# Antibody Fv mutations against a DUF7513 domain-containing protein

The target was a DUF7513 domain-containing protein from Halanaeroarchaeum: MTNSFLFGIGFRSKTPSFDPDQEIELMVTGKTDEGYIARVGDSILHIEDAPGGAVDTRIRARVIDFDDETHRGTARYIETIGESSF

The starting Fv, numbered sequentially along each chain, was: VH: EVQLQQSGGELAKPGASVKMSCKSSGYTSTNNFMHWAKQAAGAGLEWIGYINPDIGIIAYNAAFKGKATLAADKSSSTAYMAAAALTSEDSAVYYCARQLDDGYLYWGQGTTLTVSS VL: DVLMTQAPLTLPVSLGDQASISCRSSQALVYSNGNTYLEWYLQKPGQSPALLIYKASNRFSGVPDRFSGSGSGTDFTLKISRVEAEDLGVYYCFQLQKSPYTFGGGTKLEIK

Co-folded model of the target and the binder:
Amino acid sequence: MTNSFLFGIGFRSKTPSFDPDQEIELMVTGKTDEGYIARVGDSILHIEDAPGGAVDTRIRARVIDFDDETHRGTARYIETIGESSF
Amino acid sequence: EVQLQQSGGELAKPGASVKMSCKSSGYTSTNNFMHWAKQAAGAGLEWIGYINPDIGIIAYNAAFKGKATLAADKSSSTAYMAAAALTSEDSAVYYCARQLDDGYLYWGQGTTLTVSS
Amino acid sequence: DVLMTQAPLTLPVSLGDQASISCRSSQALVYSNGNTYLEWYLQKPGQSPALLIYKASNRFSGVPDRFSGSGSGTDFTLKISRVEAEDLGVYYCFQLQKSPYTFGGGTKLEIK
């Protein structure tokens, strides 16, 4: 198996990247002292303007910024799509 | 080896909805991004969006927001694309494409949608 | 959006000729890891797109070595060193780097 090195480094599968103004659907996975977050693989988006009780909800959000090196960014809540499963 | 099997062609009336499927098999990669694309007759290709159910993300091309809805069922390794409020402009071949670990896409055979009165 | 512009739109060739297809992006295609997620596809009549080149210059498994991809930044080229009948069809470049991901308009390679 000569491709085992590549299996661990797949494009964006572990640390997906996001572009400003991109609209995405994702799960709000937690809340910190600084507000709600969505963990997508090993990437983290801070969710601005999420309603109370947003943890474990599927939402649509617009990306504000994202740092490809730290795999961290922010997105603004648009609407709740539904409960947790994809 | 990767195999993608898309559902059969669809005939629909204007205003209706359709849901098409893309079942993958033979894939052992850590990458589970499934992309969708549209190709109207005699036209080029347009990217619709992607879904990755393993990490819980969907992204859409803004041109298809409100038109296309992506979903997946991990237990059956099947991805879905639904389209609502159909018009003749939605008539096209729709492809699913699996993103592989090298970052490239492997394409399904396409599902032809025909919307006619 | 990143606009992908292909030239020429139609490329008539004789079998055995060299063919060269251009793809230009409206923005530089360099990802933070140094890779360029630019792909080339061939679509034969009635078939789905088939991958030829990924990451600008890597030939996909089973693609003949007469196909080569090159370029960086905003300018990319697909070359066929000796065109065979099985190479006829429409070639697309595709960027998988910045959402929304976008295709070039296509280049039809045909005999003449």

All structures and binding outcomes were computed predictions, with no measurements behind them.

## Heavy-chain L to I at position 105

This mutation was expected to leave the complex about as stable as before. Neither side chain made lasting contact with the target, and although the pose shifted, the starting design remained the current lead.

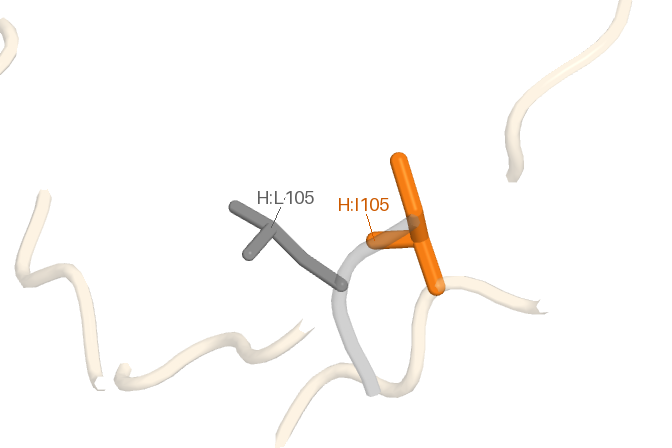
Heavy-chain L to I at position 105, old side chain gray and new orange, with no target residue (blue in other close-ups) near enough to draw. Dashes in these pictures mark polar contacts in a single prediction; the discussion ignores those that don't recur across predictions.

## Light-chain Y to W at position 37

Versus the current lead, this mutant was predicted to bind worse. Tyrosine had grazed target F11, whereas tryptophan rested against target I9. The pose shifted and light-chain Y31 lost its hydrogen bond to target S17, suggesting that the larger ring displaced CDR-L1.

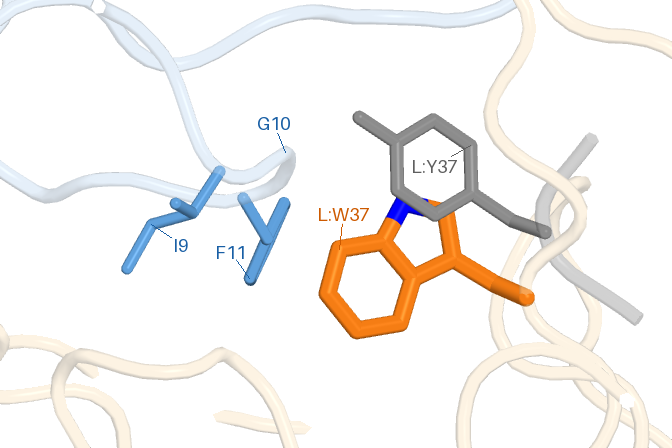
Light-chain Y to W at position 37, with target I9, G10 and F11.

## Heavy-chain G to S at position 56 and D to G at position 101

Given both mutations, the binder was expected to bind less well. Serine, like the original glycine, only skimmed target M27 and F86 and nearby residues. Heavy-chain G101 gained a backbone hydrogen bond with target G10, while light-chain S32 lost its packing against target D68. Neither mutation could be blamed individually.

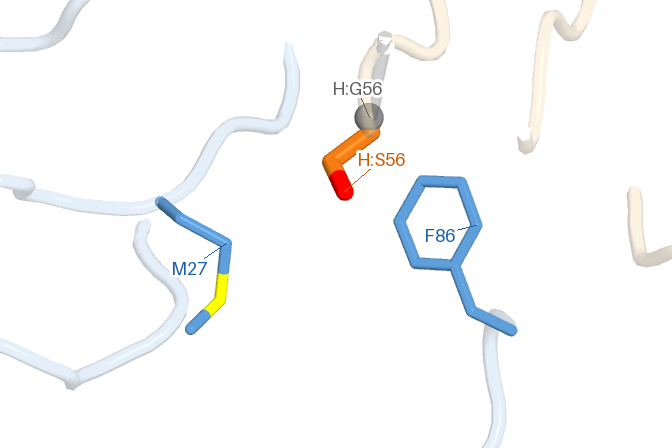
Heavy-chain G to S at position 56, with target M27 and F86.

## Heavy-chain P to A at position 53 and I to L at position 57

This double mutant gained predicted affinity and became the current lead. Leucine covered the same hydrophobic patch as isoleucine, target F18, I24 and V40, while alanine brushed target F86 where proline had lacked a partner. The pose shifted, adding hydrogen bonds that included heavy-chain Y50 to target Q22. CDR-H2 may have settled better, but the mutations' contributions were not separated.

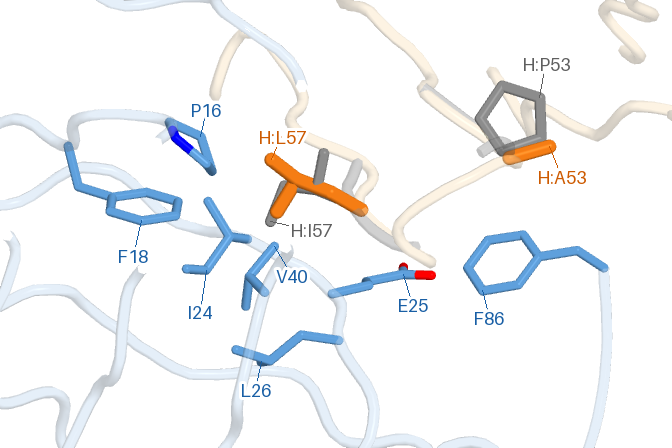
Heavy-chain P to A at position 53 and I to L at position 57, with target residues including F18, I24, V40 and F86.

## Heavy-chain D to P at position 102

Compared with the current lead, this mutation produced far looser predicted binding. Aspartate had no persistent partner, and proline only grazed target F5, L6 and F7. These contacts did not explain the loss, though proline may have strained the CDR-H3 backbone.

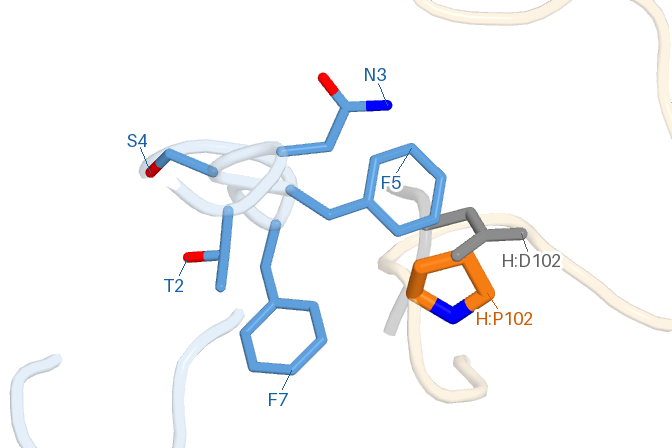
Heavy-chain D to P at position 102, with target residues including F5 and F7.

## Heavy-chain Q to H at position 99

Histidine was expected to leave binding essentially unchanged and was not retained. Like glutamine, it formed no stable contact with the target.

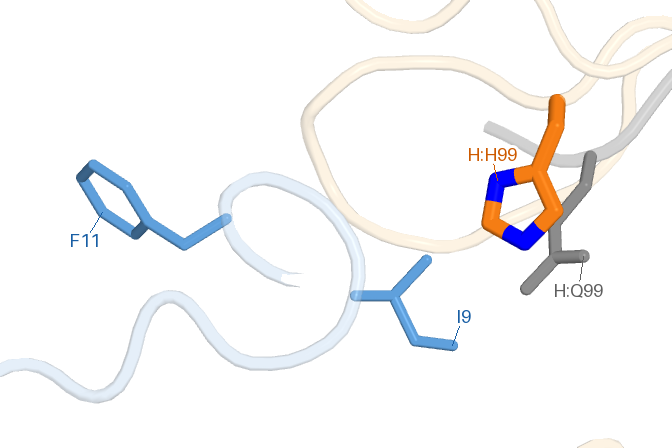
Heavy-chain Q to H at position 99, with target I9 and F11.

## Heavy-chain Q to E at position 99

Versus the current lead, this mutant was predicted to bind better, and it was carried forward. In a shifted pose, glutamate formed a salt bridge with target R12, against which light-chain Y31 and Y37 also packed. Neither glutamine nor histidine had engaged this arginine, so the negative charge probably supplied the gain.

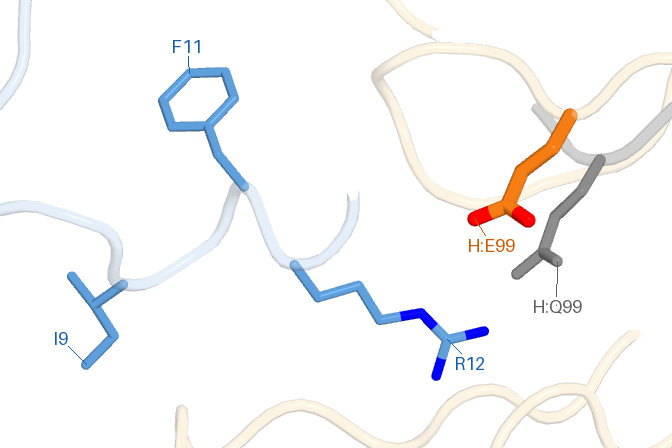
Heavy-chain Q to E at position 99, with target I9, F11 and R12.

## Light-chain N to Y at position 33

Given this mutation, the binder was expected to bind far worse. Asparagine had lightly touched target G10. Tyrosine lay against target F11, but light-chain Y31 lost its hydrogen bond to target S17, so the added bulk may have disturbed CDR-L1.

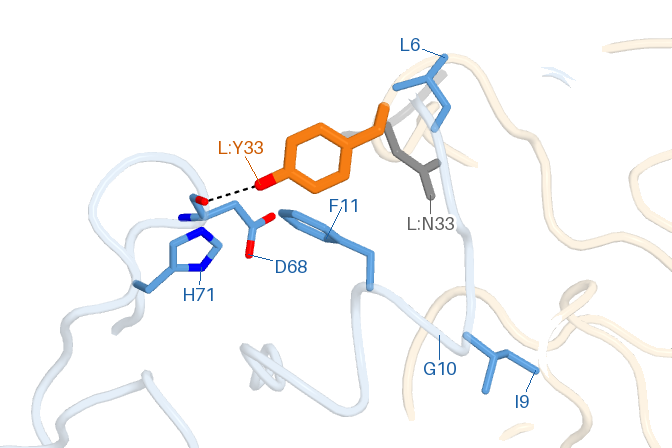
Light-chain N to Y at position 33, with target residues including G10, F11 and D68.

## Light-chain N to S at position 33

The serine mutant lost predicted affinity. Serine made no lasting contact, and light-chain Y31 stopped packing against target R12. Since both larger and smaller replacements fared worse, asparagine may have helped shape the loop.

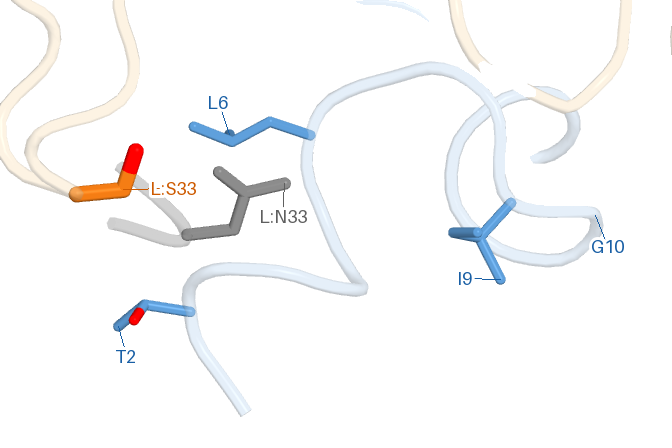
Light-chain N to S at position 33, with target T2, L6, I9 and G10.

## Heavy-chain I to R at position 55

Relative to the current lead, this mutation produced much looser modelled binding. Isoleucine had rested against target V40, whereas the mutant could not be placed reliably, leaving its contacts unknown. A charged side chain was plausibly ill suited to this nonpolar surface.

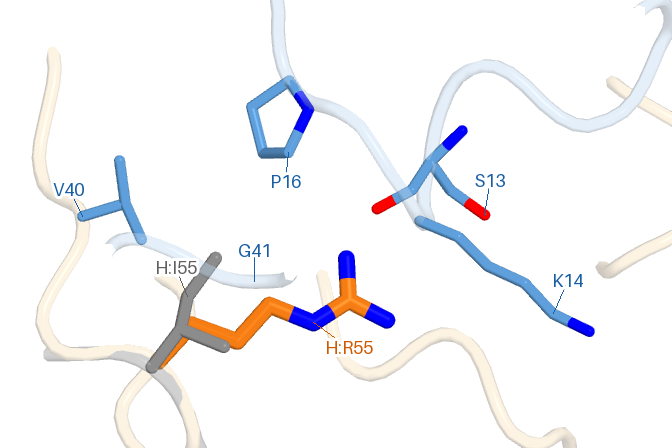
Heavy-chain I to R at position 55, overlaid on the earlier pose, with target residues including K14, P16 and V40.

## Heavy-chain A to I at position 53 and light-chain Y to F at position 31

Together, these mutations were expected to weaken the complex greatly. Alanine had packed against target F86, and tyrosine against target R12 and S17, with a hydrogen bond to the latter. No dependable pose emerged for the mutant. Crowding by isoleucine, loss of the tyrosine hydroxyl, or both could have been responsible.

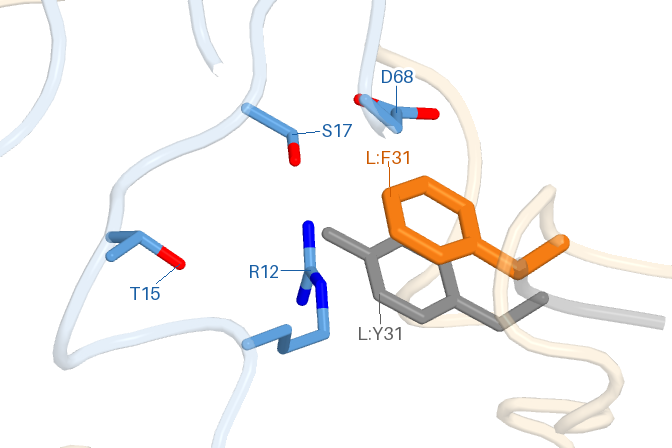
Light-chain Y to F at position 31, with target R12, T15, S17 and D68.

## Heavy-chain I to F at position 55

This mutant was predicted to bind better than the current lead and replaced it. Where isoleucine had packed only against target V40, phenylalanine spanned target K14, P16, V40 and G41. Heavy-chain N31 and E99 also gained contacts with target F11, although packing against target S13 was lost. The broad nonpolar ring probably covered this surface more fully.

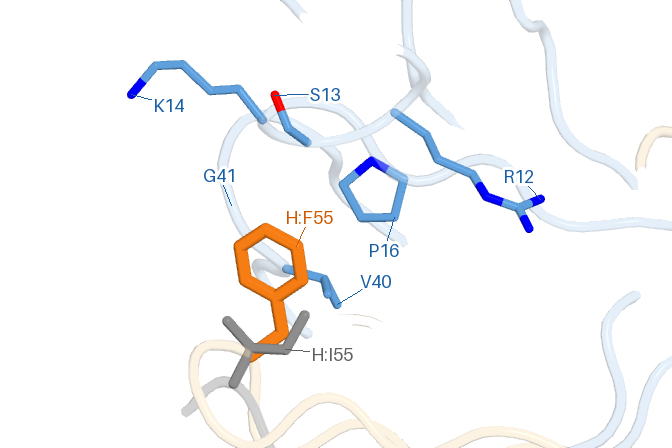
Heavy-chain I to F at position 55, with target residues including K14, P16, V40 and G41.

## Heavy-chain A to V at position 59

With valine here, the binder was expected to bind worse. Alanine had only brushed target Q22, E23 and I24. Valine pressed against target Q22 and I24, but heavy-chain Y50 lost its hydrogen bond to the former and heavy-chain L57 its packing against the latter. The larger side chain apparently competed with its neighbours.

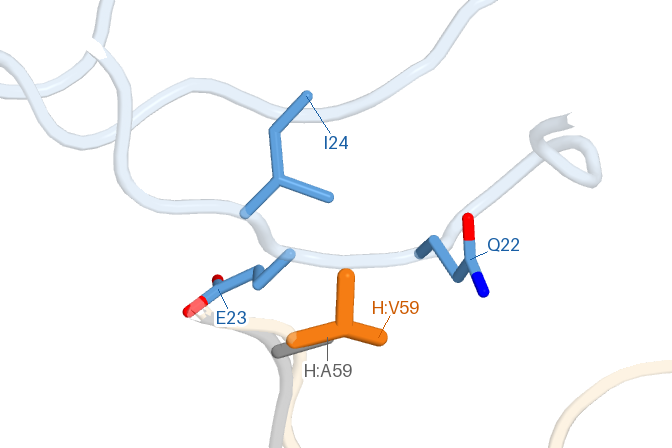
Heavy-chain A to V at position 59, with target Q22, E23 and I24.

## Heavy-chain F to Y at position 55 and light-chain Y to N at position 37

This double mutant lost computed affinity. Heavy-chain Y55 kept most of the phenylalanine's packing and hydrogen-bonded to the backbone of target S13. Light-chain N37, however, gave up the tyrosine's contact with target F11, and in the shifted pose heavy-chain N31 and E99 lost theirs too. Looser contact around that residue was a plausible cause, but neither mutation was tested alone.

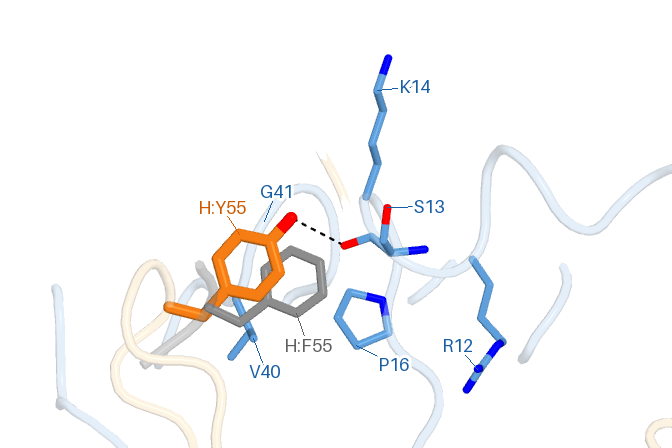
Heavy-chain F to Y at position 55, with target residues including S13, P16, V40 and G41.

## Light-chain Y to R at position 37

Compared with the current lead, this mutation produced looser predicted binding. It removed aromatic packing against target F11 and placed a positive charge near target R12. Both the lost packing and the repulsion probably contributed.

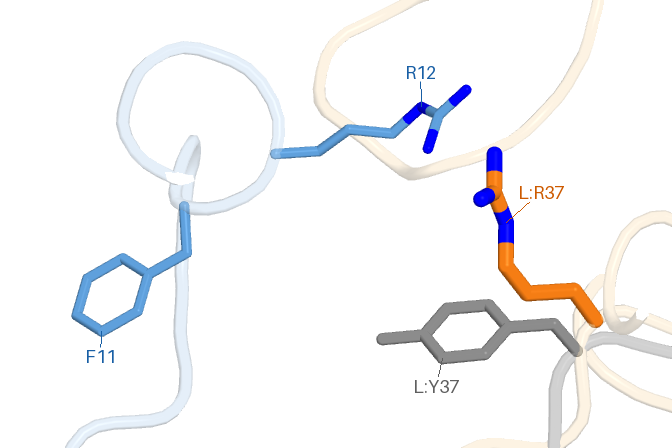
Light-chain Y to R at position 37, with target F11 and R12.

## Light-chain Y to H at position 31

This mutation was expected to leave binding about the same and was not kept. Tyrosine had packed against target F11 and D68 and hydrogen-bonded to target S17, whereas histidine only grazed them. The contacts did not explain this tolerance.

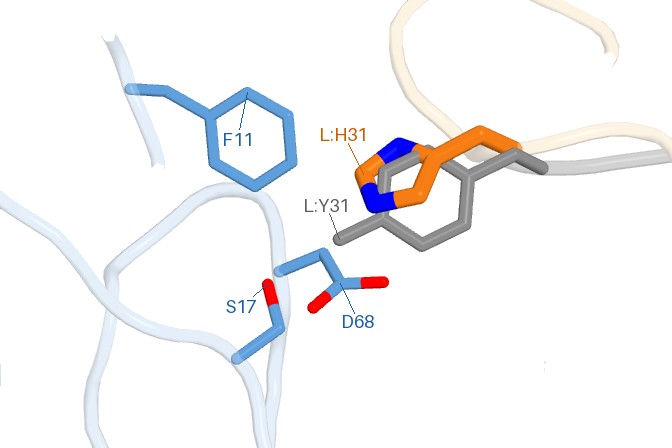
Light-chain Y to H at position 31, with target F11, S17 and D68.

## Heavy-chain N to Q at position 52 and light-chain S to N at position 32

Versus the current lead, this mutant was predicted to bind worse. Heavy-chain Q52, like the original asparagine, only skimmed target F86. Light-chain N32 kept the serine's packing against target D68 and added a hydrogen bond to its backbone. Hydrogen bonds lost elsewhere, to target F11, Q22 and S85, may have outweighed that addition, and either mutation could have been responsible.

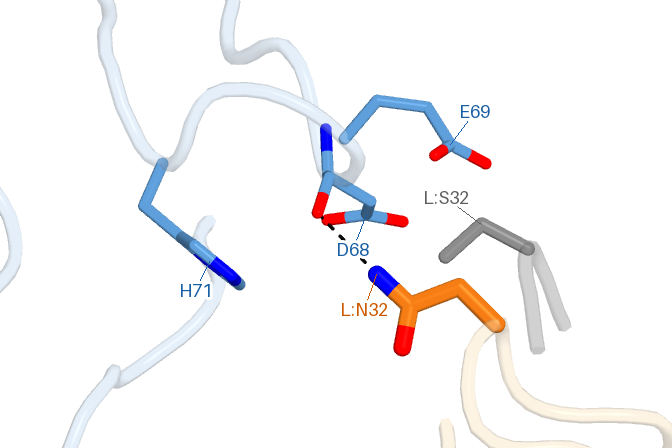
Light-chain S to N at position 32, with target D68, E69 and H71.

## The final design and the target's preferences

The best design overall was: VH: EVQLQQSGGELAKPGASVKMSCKSSGYTSTNNFMHWAKQAAGAGLEWIGYINADFGLIAYNAAFKGKATLAADKSSSTAYMAAAALTSEDSAVYYCARELDDGYLYWGQGTTLTVSS VL: DVLMTQAPLTLPVSLGDQASISCRSSQALVYSNGNTYLEWYLQKPGQSPALLIYKASNRFSGVPDRFSGSGSGTDFTLKISRVEAEDLGVYYCFQLQKSPYTFGGGTKLEIK

It carried heavy-chain P to A at position 53, I to F at position 55, I to L at position 57 and Q to E at position 99. It was predicted to bind far better than the starting Fv, with a confidently modelled interface.

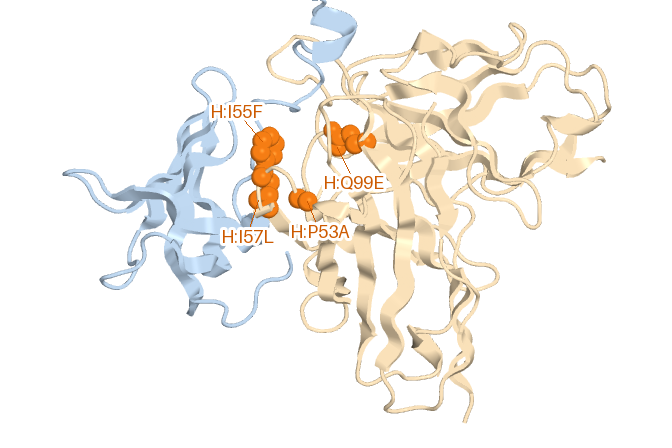
The final complex, with the target pale blue, the binder pale orange and the mutated side chains as orange spheres.

The predictions favored a hydrophobic CDR-H2, with phenylalanine at heavy-chain position 55 over target P16 and V40. Heavy-chain L57, against target F18 and I24, and the small heavy-chain A53, against target F86, were favored as a pair. Backbone hydrogen bonds from heavy-chain I58 and A72 to target E25 and S85, respectively, also supported the modelled interface, though neither position was mutated.

Around the target's F11 and R12 loop, the predictions favored a negative charge at heavy-chain position 99, tyrosine at light-chain position 37 and asparagine at light-chain position 33. Light-chain position 31 accepted tyrosine or histidine.

They disfavored arginine at heavy-chain position 55 or light-chain position 37, proline at heavy-chain position 102, and added bulk at heavy-chain position 59 or light-chain positions 33 and 37. Mutants that gained a local contact often lost others and were predicted to bind worse, so each new contact had to be weighed against the whole interface.